A binder for this site on the ParE toxin of a Maricaulis parDE type II toxin-antitoxin system had to cover a largely helical surface where leucines lie among charged side chains. Burying the leucines favors nonpolar partners, while burying aspartate or arginine is costly unless hydrogen bonds replace the displaced water.

Target sequence: MFQLVLTRPALDDLDHIARYIYTETGSIAAAQGFLEKLLARSRSMAASPFELGRPREELGPGIRSSVVGNYLIMTRYQGDVLLVLRYVEGHRALAHLLDEPPDP

Starting nanobody: QVQLVESGGGLVQAGGSLRLSCAASGIISDILMMGWYRQAPGKERELVAGIFISSGSAYYADSVKGRFTISRDNAKNTVYLQMNSLKPEDTAVYYCAALDINSPRALYWGQGTQVTVSS

Modelled complex:
Amino acid sequence: MFQLVLTRPALDDLDHIARYIYTETGSIAAAQGFLEKLLARSRSMAASPFELGRPREELGPGIRSSVVGNYLIMTRYQGDVLLVLRYVEGHRALAHLLDEPPDP
Amino acid sequence: QVQLVESGGGLVQAGGSLRLSCAASGIISDILMMGWYRQAPGKERELVAGIFISSGSAYYADSVKGRFTISRDNAKNTVYLQMNSLKPEDTAVYYCAALDINSPRALYWGQGTQVTVSS
């Protein structure tokens, strides 16, 4: 239904998450498995005919969040595109995270 | 629509080295990560090494840390696995894999290349 597009900050988030998990567990398989979980959820959201995720208008127009484990997938639907803005751990400091200029 | 072609496998004595190559073609702009898996007879396929395409960050299974190095040549859309200090337990079919952001499947796979380490 929607084309999935990841922003540069979201791509950087995936790299940082993989590095964190790898550093904490020593396991490349654990890191890749969680990245796959985040991507699978992102693809599933894009395949839905409906806009998914909890509205987060306080963070900006059209922003939604979806939970995967300890992480949130921050998204914006724009026409036929599902744009992933960030992958972030928990809800801590979400306002501050999105107040920083997002990297296109 | 990603095609992966491995090369560089063969027979080598314990303590020797081999370098595997995996060339990616097709629609490759959405590849997030490429890596190498291996499967010995009667065993499950295991992830050996991975590399993020954009950053070049590399990751390894404990069993190969310090002996194997994964690298990428962006101009050739090719990843390499340099395998040093090979042991008989490294004997396996080695498969290249690509993690694609948009694919309905989790991973794209190459055909595999046999690595045999004799004692």

Residues are numbered sequentially along each chain, without an antibody numbering scheme. All structures and effects described here came from computation, not experiment. Each mutant was compared with the parent sequence, the best design up to that point, and replaced it only by ranking better. Mutations always refer to the nanobody.

## Ser103Gln

Ser103Gln, in CDR3, ranked worse than the parent sequence. Both residues hydrogen-bonded to target Arg43 through their backbone, so the contacts did not explain the decline.

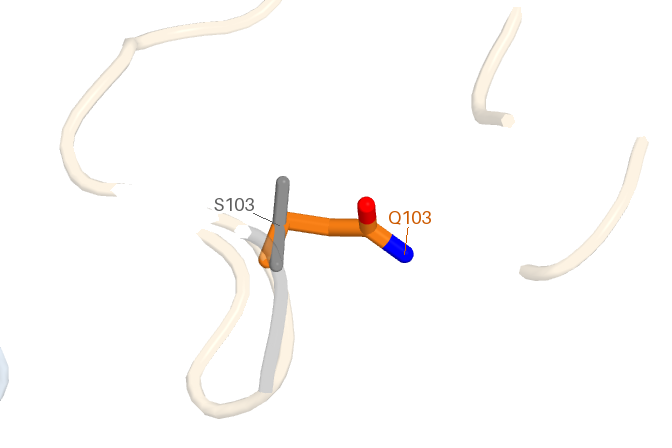
Ser103Gln, with the old side chain gray and the new one orange; target residues, blue in these close-ups, are too distant to appear here. These views use one predicted model apiece and draw its polar contacts as dashes; the text goes by what most predictions agree on, which may be fewer bonds.

## Tyr59Trp

Tyr59Trp, in CDR2, was predicted to weaken binding greatly. Tyrosine had hydrogen-bonded to target Asp15 and packed against Ala18, Arg19, Tyr22 and Ile28. Tryptophan lost both Asp15 and Tyr22, suggesting that its larger ring fitted poorly. In CDR3, Asp100 and Ser103 also lost their backbone hydrogen bonds to target Arg43, while Asn102 gained one.

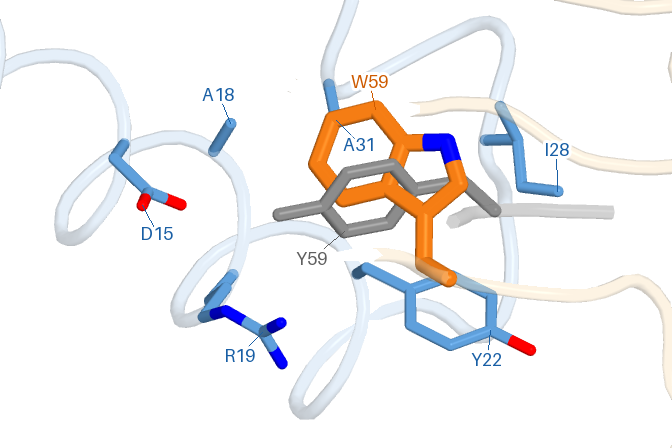
Tyr59Trp with target Asp15, Ala18, Arg19, Tyr22, Ile28 and Ala31.

## Phe52His, Leu99Tyr and Asn102Tyr

Together, Phe52His, Leu99Tyr and Asn102Tyr ranked far worse, and the complex could not be modelled reliably. In the parent sequence, Phe52 of CDR2 lay against target Leu14, Asp15, Ala18 and Leu35. In CDR3, Leu99 met target Leu39, and Asn102 hydrogen-bonded to the backbone of target Leu4. Adding polarity or bulk could have disturbed any of these sites.

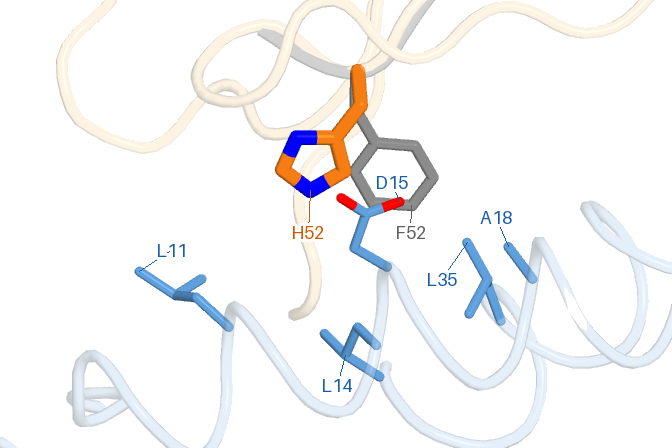
Phe52His, laid onto the parent's pose, with target Leu11, Leu14, Asp15, Ala18 and Leu35.

## Phe52Val, Ser57Gly and Ala106Leu

Predicted binding weakened sharply with Phe52Val, Ser57Gly and Ala106Leu. Valine retained only target Asp15 among phenylalanine's partners, and glycine gave up serine's hydrogen bonds to target Asp15 and Arg19. In CDR3, Leu106 packed against target Glu36 and Arg43, where alanine had only grazed Glu36. Losing the serine hydroxyl was a plausible cost, but it was not tested alone.

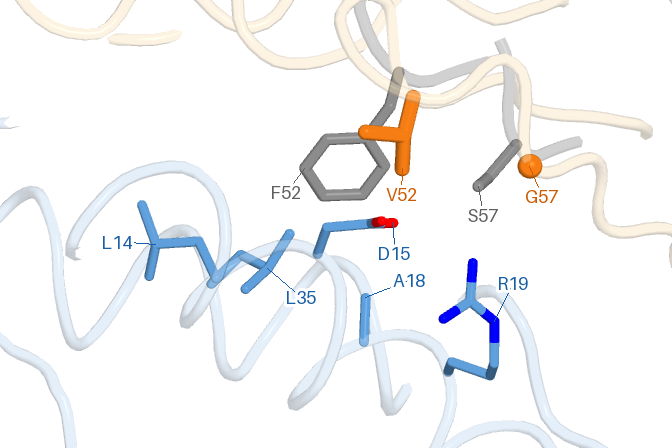
Phe52Val and Ser57Gly with target Leu14, Asp15, Ala18, Arg19 and Leu35.

## Ser103His

The Ser103His mutant ranked worse. Serine's backbone hydrogen bond to target Arg43 dwindled to a faint contact, and the nanobody shifted. Its Phe52 traded target Leu14 and Leu35 for Arg19 and Ile28, its Leu47 left target Gln32, and its Ser54 gained a hydrogen bond to target Asp12. Taken with the glutamine result, this suggested that position 103 suited a small residue.

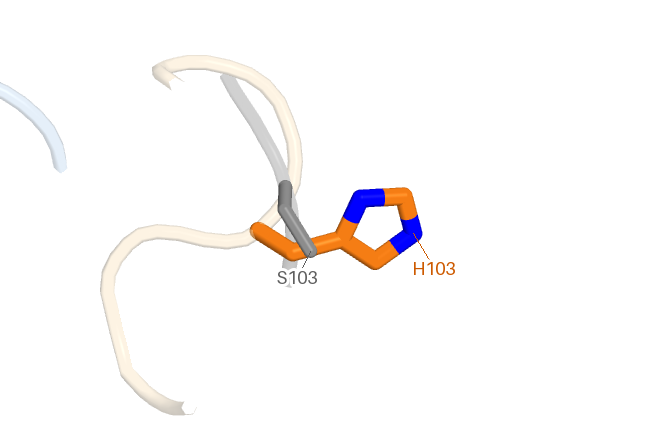
Ser103His, with the old binder laid onto the new pose and no target residue near enough to draw.

## Ser54Thr

Ser54Thr, in CDR2, left the ranking essentially unchanged and was not kept. Both side chains only brushed target Arg8, so the extra methyl group apparently found little to cover.

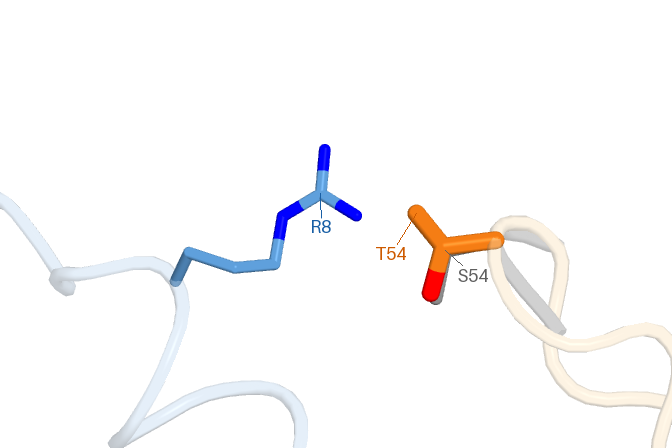
Ser54Thr with target Arg8.

## Ser54Arg

Ser54Arg was predicted to strengthen binding and entered the parent sequence. Unlike serine, arginine reached target Leu11, though it also brought a positive charge close to target Arg8. Nonpolar packing by its long side chain probably outweighed that repulsion.

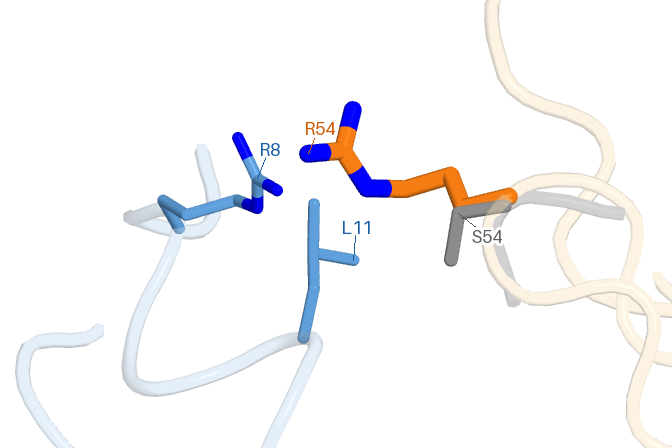
Ser54Arg with target Arg8 and Leu11.

## Asn102Gln

Asn102Gln ranked about level with the parent sequence, which kept asparagine. Either amide hydrogen-bonded to the backbone of target Leu4, a strand residue, so the extra methylene seemed to be accommodated without benefit.

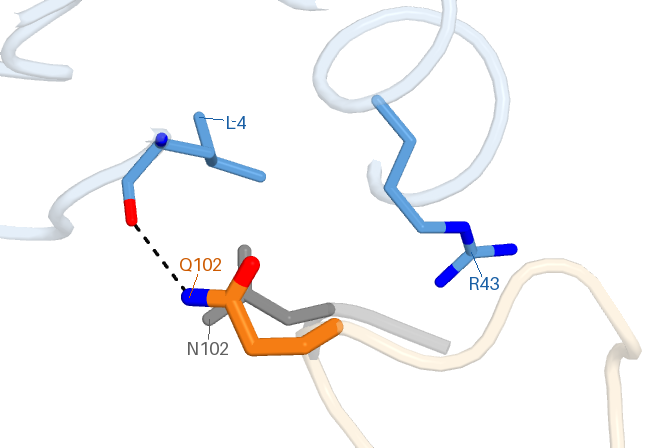
Asn102Gln with target Leu4 and Arg43.

## Phe52Ile

Phe52Ile ranked better and was carried forward. Phenylalanine had packed against target Leu14, Asp15, Ala18 and Leu35, whereas isoleucine only skimmed Asp15 and Leu35. The contacts did not account for the gain, but the result suggested that the aromatic ring was dispensable.

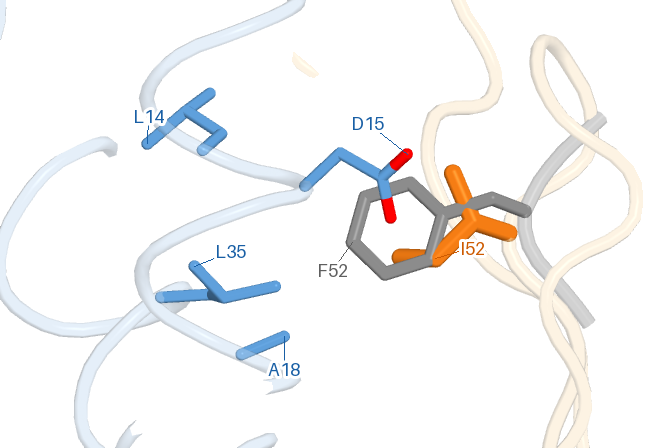
Phe52Ile with target Leu14, Asp15, Ala18 and Leu35.

## Leu32Met, Tyr59Trp and Asp100Trp

The mutant carrying Leu32Met, Tyr59Trp and Asp100Trp ranked far worse and had no trustworthy binding geometry. Previously, Leu32 in CDR1 had met target Leu14, Tyr59 had covered target Ala18, Arg19, Tyr22 and Ile28, and the Asp100 backbone had bonded to target Arg43. Tyr59Trp was a suspect given its earlier showing, although the other mutations could also have contributed.

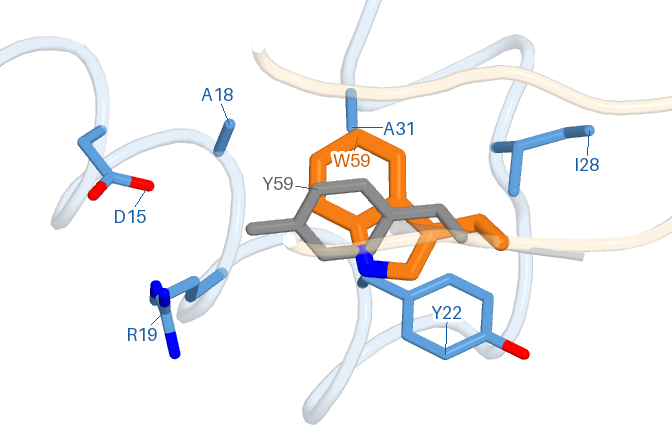
Tyr59Trp with target Asp15, Ala18, Arg19, Tyr22, Ile28 and Ala31.

## Ser55Gly

On its own, Ser55Gly in CDR2 weakened predicted binding severely. Serine had hydrogen-bonded to target Asp15, and glycine made no lasting contact. Nanobody Ile52 settled against Asp15, while Ala106 left target Glu36. The likely cost was depriving a partly covered carboxylate of a hydroxyl partner, perhaps compounded by a more flexible loop.

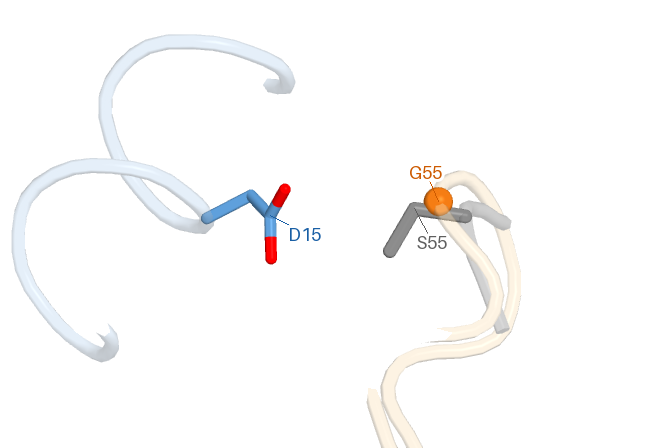
Ser55Gly with target Asp15.

## Ser55Phe, Leu99Tyr and Ser103Thr

Combining Ser55Phe, Leu99Tyr and Ser103Thr gave a far worse ranking and an uncertain placement on the target. Phenylalanine could not supply serine's hydrogen bond to target Asp15. The other mutations enlarged Leu99, which had packed against target Glu36 and Leu39, and Ser103, whose backbone had bonded to target Arg43. Their individual effects could not be separated.

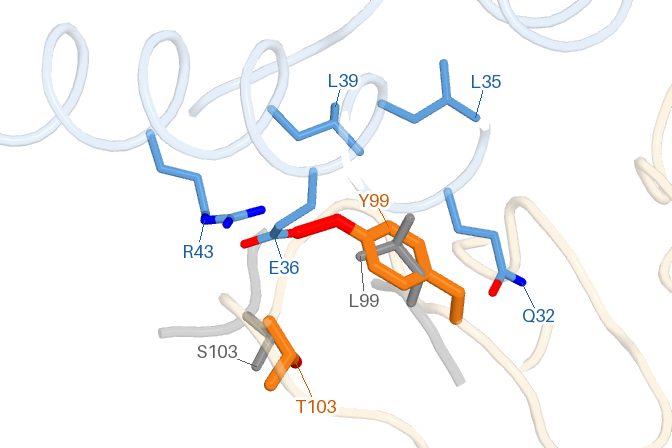
Leu99Tyr and Ser103Thr with target Gln32, Leu35, Glu36, Leu39 and Arg43.

## Arg54Phe, Tyr59Met and Asn102Gln

Arg54Phe, Tyr59Met and Asn102Gln together were predicted to strengthen binding, and all three joined the parent sequence. Phe54 removed the like-charge pairing with target Arg8 and lay across Arg8, Leu11, Asp12 and Asp15. Met59 gave up target Arg19 but held Ala18, Ile28 and Tyr22, the last of which tryptophan had lost. Gln102 restored the hydrogen bond to the target Leu4 backbone, which asparagine was no longer making.

Elsewhere, nanobody Ile52 and Ser57 gained packing against target Asp15 and Arg19, respectively, and Ala106 left target Glu36. The broad, uncharged ring at position 54 offered an attractive explanation, but no mutant isolated it.

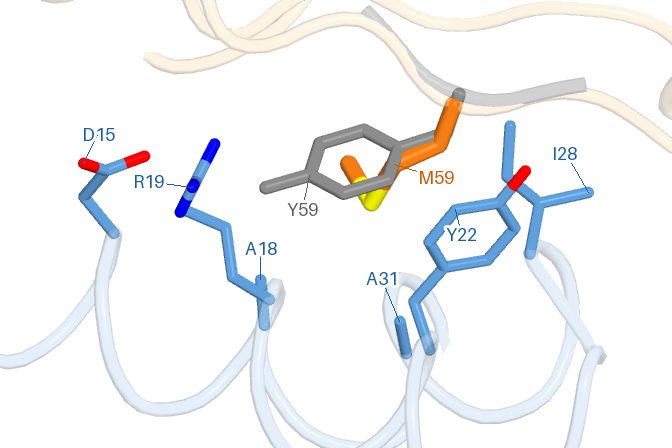
Tyr59Met with target Asp15, Ala18, Arg19, Tyr22, Ile28 and Ala31.

## Phe54Leu, Leu99Asp and Leu107Ile

With Phe54Leu, Leu99Asp and Leu107Ile, the design ranked worse. Leu54 kept target Arg8 and Leu11 but lost Asp12 and Asp15. Asp99 exchanged packing against target Glu36 and Leu39 for a hydrogen bond to Gln32, and Ile107 in CDR3 lost leucine's marginal contacts with Gln32 and Glu36.

Nanobody Arg105 gained packing against those two residues and a backbone hydrogen bond with Glu36, while Leu32 and Met59 left target Leu14 and Ala18, respectively. The new polar contacts apparently did not repay the lost nonpolar coverage.

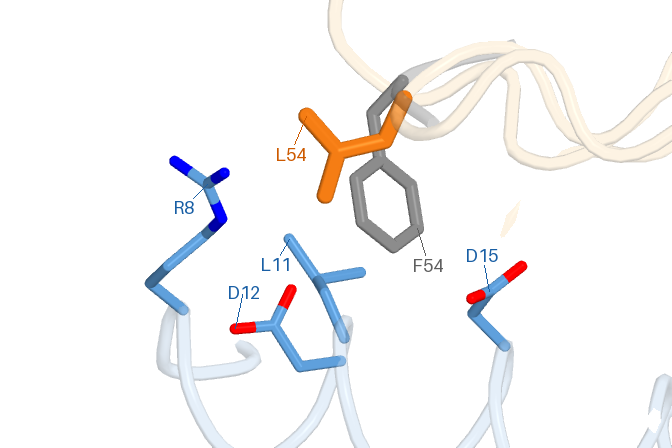
Phe54Leu with target Arg8, Leu11, Asp12 and Asp15.

## Pro104Ser

Pro104Ser, in CDR3, made no appreciable difference to the ranking, and proline stayed. Both residues lay at the fringe of target Arg43, and the loop seemed not to depend on proline's rigidity.

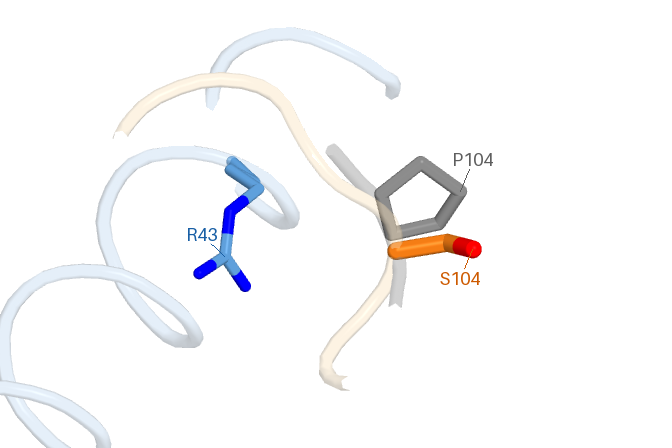
Pro104Ser with target Arg43.

## Gly50Ala, Ile52Arg and Ser57Tyr

The CDR2 mutations Gly50Ala, Ile52Arg and Ser57Tyr ranked far worse as a set. Ala50 packed against target Ile28, which glycine had scarcely reached. Where isoleucine had simply rested on target Asp15, Arg52 added a salt bridge to it, a hydrogen bond to the Leu14 backbone, and packing against Leu14 and Leu35. Tyr57 kept target Arg19 and reached Tyr22, but lost serine's hydrogen bond to Asp15.

Nanobody Met33, Phe54 and Met59 also lost target Ile28, Leu11 and Ala18, respectively. Crowding, burial of arginine's charge or the missing serine bond may have outweighed the new contacts.

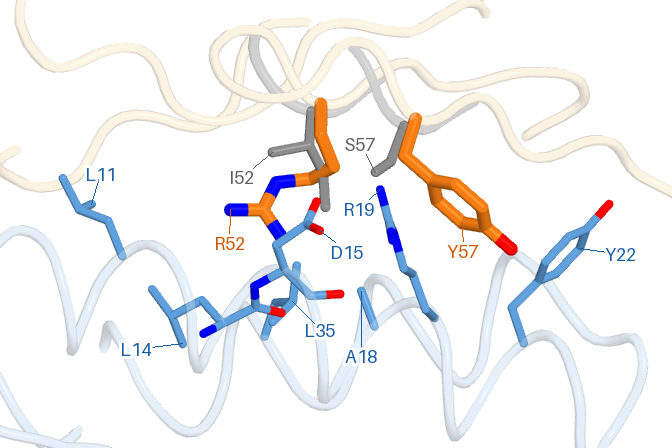
Ile52Arg and Ser57Tyr with target Leu11, Leu14, Asp15, Ala18, Arg19, Tyr22 and Leu35.

## The resulting design

The best design carried Phe52Ile, Ser54Phe, Tyr59Met and Asn102Gln. It ranked far better than the starting nanobody, and its interface was predicted with confidence.

Final sequence: QVQLVESGGGLVQAGGSLRLSCAASGIISDILMMGWYRQAPGKERELVAGIIIFSGSAMYADSVKGRFTISRDNAKNTVYLQMNSLKPEDTAVYYCAALDIQSPRALYWGQGTQVTVSS

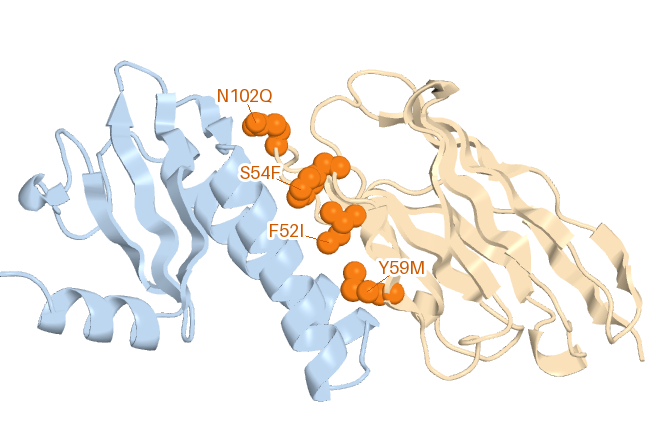
The final complex, with the target pale blue, the nanobody pale orange and side chains that differ from the start as orange spheres.

## What the predictions favored

The predictions favored small hydroxyl side chains beside target Asp15, supplied by nanobody Ser55 and Ser57, with the clearest evidence for Ser55. Around them, the preferred design used nonpolar residues. Position 54 benefited from reaching target Leu11, and phenylalanine there also covered Arg8, Asp12 and Asp15. Isoleucine was preferred to phenylalanine at 52, and tyrosine or methionine at 59 covered target Ala18, Tyr22 and Ile28.

In CDR3, Leu99 and Ile101 covered target Leu39, with Ile101 also meeting Leu6. An amide at 102 bonded to the target Leu4 backbone, and the backbones of 100, 101 and 103 held target Arg43. Nanobody Leu32, Met33, Tyr37, Leu47 and Tyr60 completed the interface across target Leu14, Tyr22, Ile28 and Gln32, though none was tested alone.

The predictions disfavored glycine at 55, tryptophan at 59, and glutamine or histidine at 103. On weaker evidence from combined mutations, they also argued against replacing Ser57, introducing charge at 52 or 99, and placing tyrosine at 99. Added contacts, even a salt bridge, did not by themselves signal stronger predicted binding.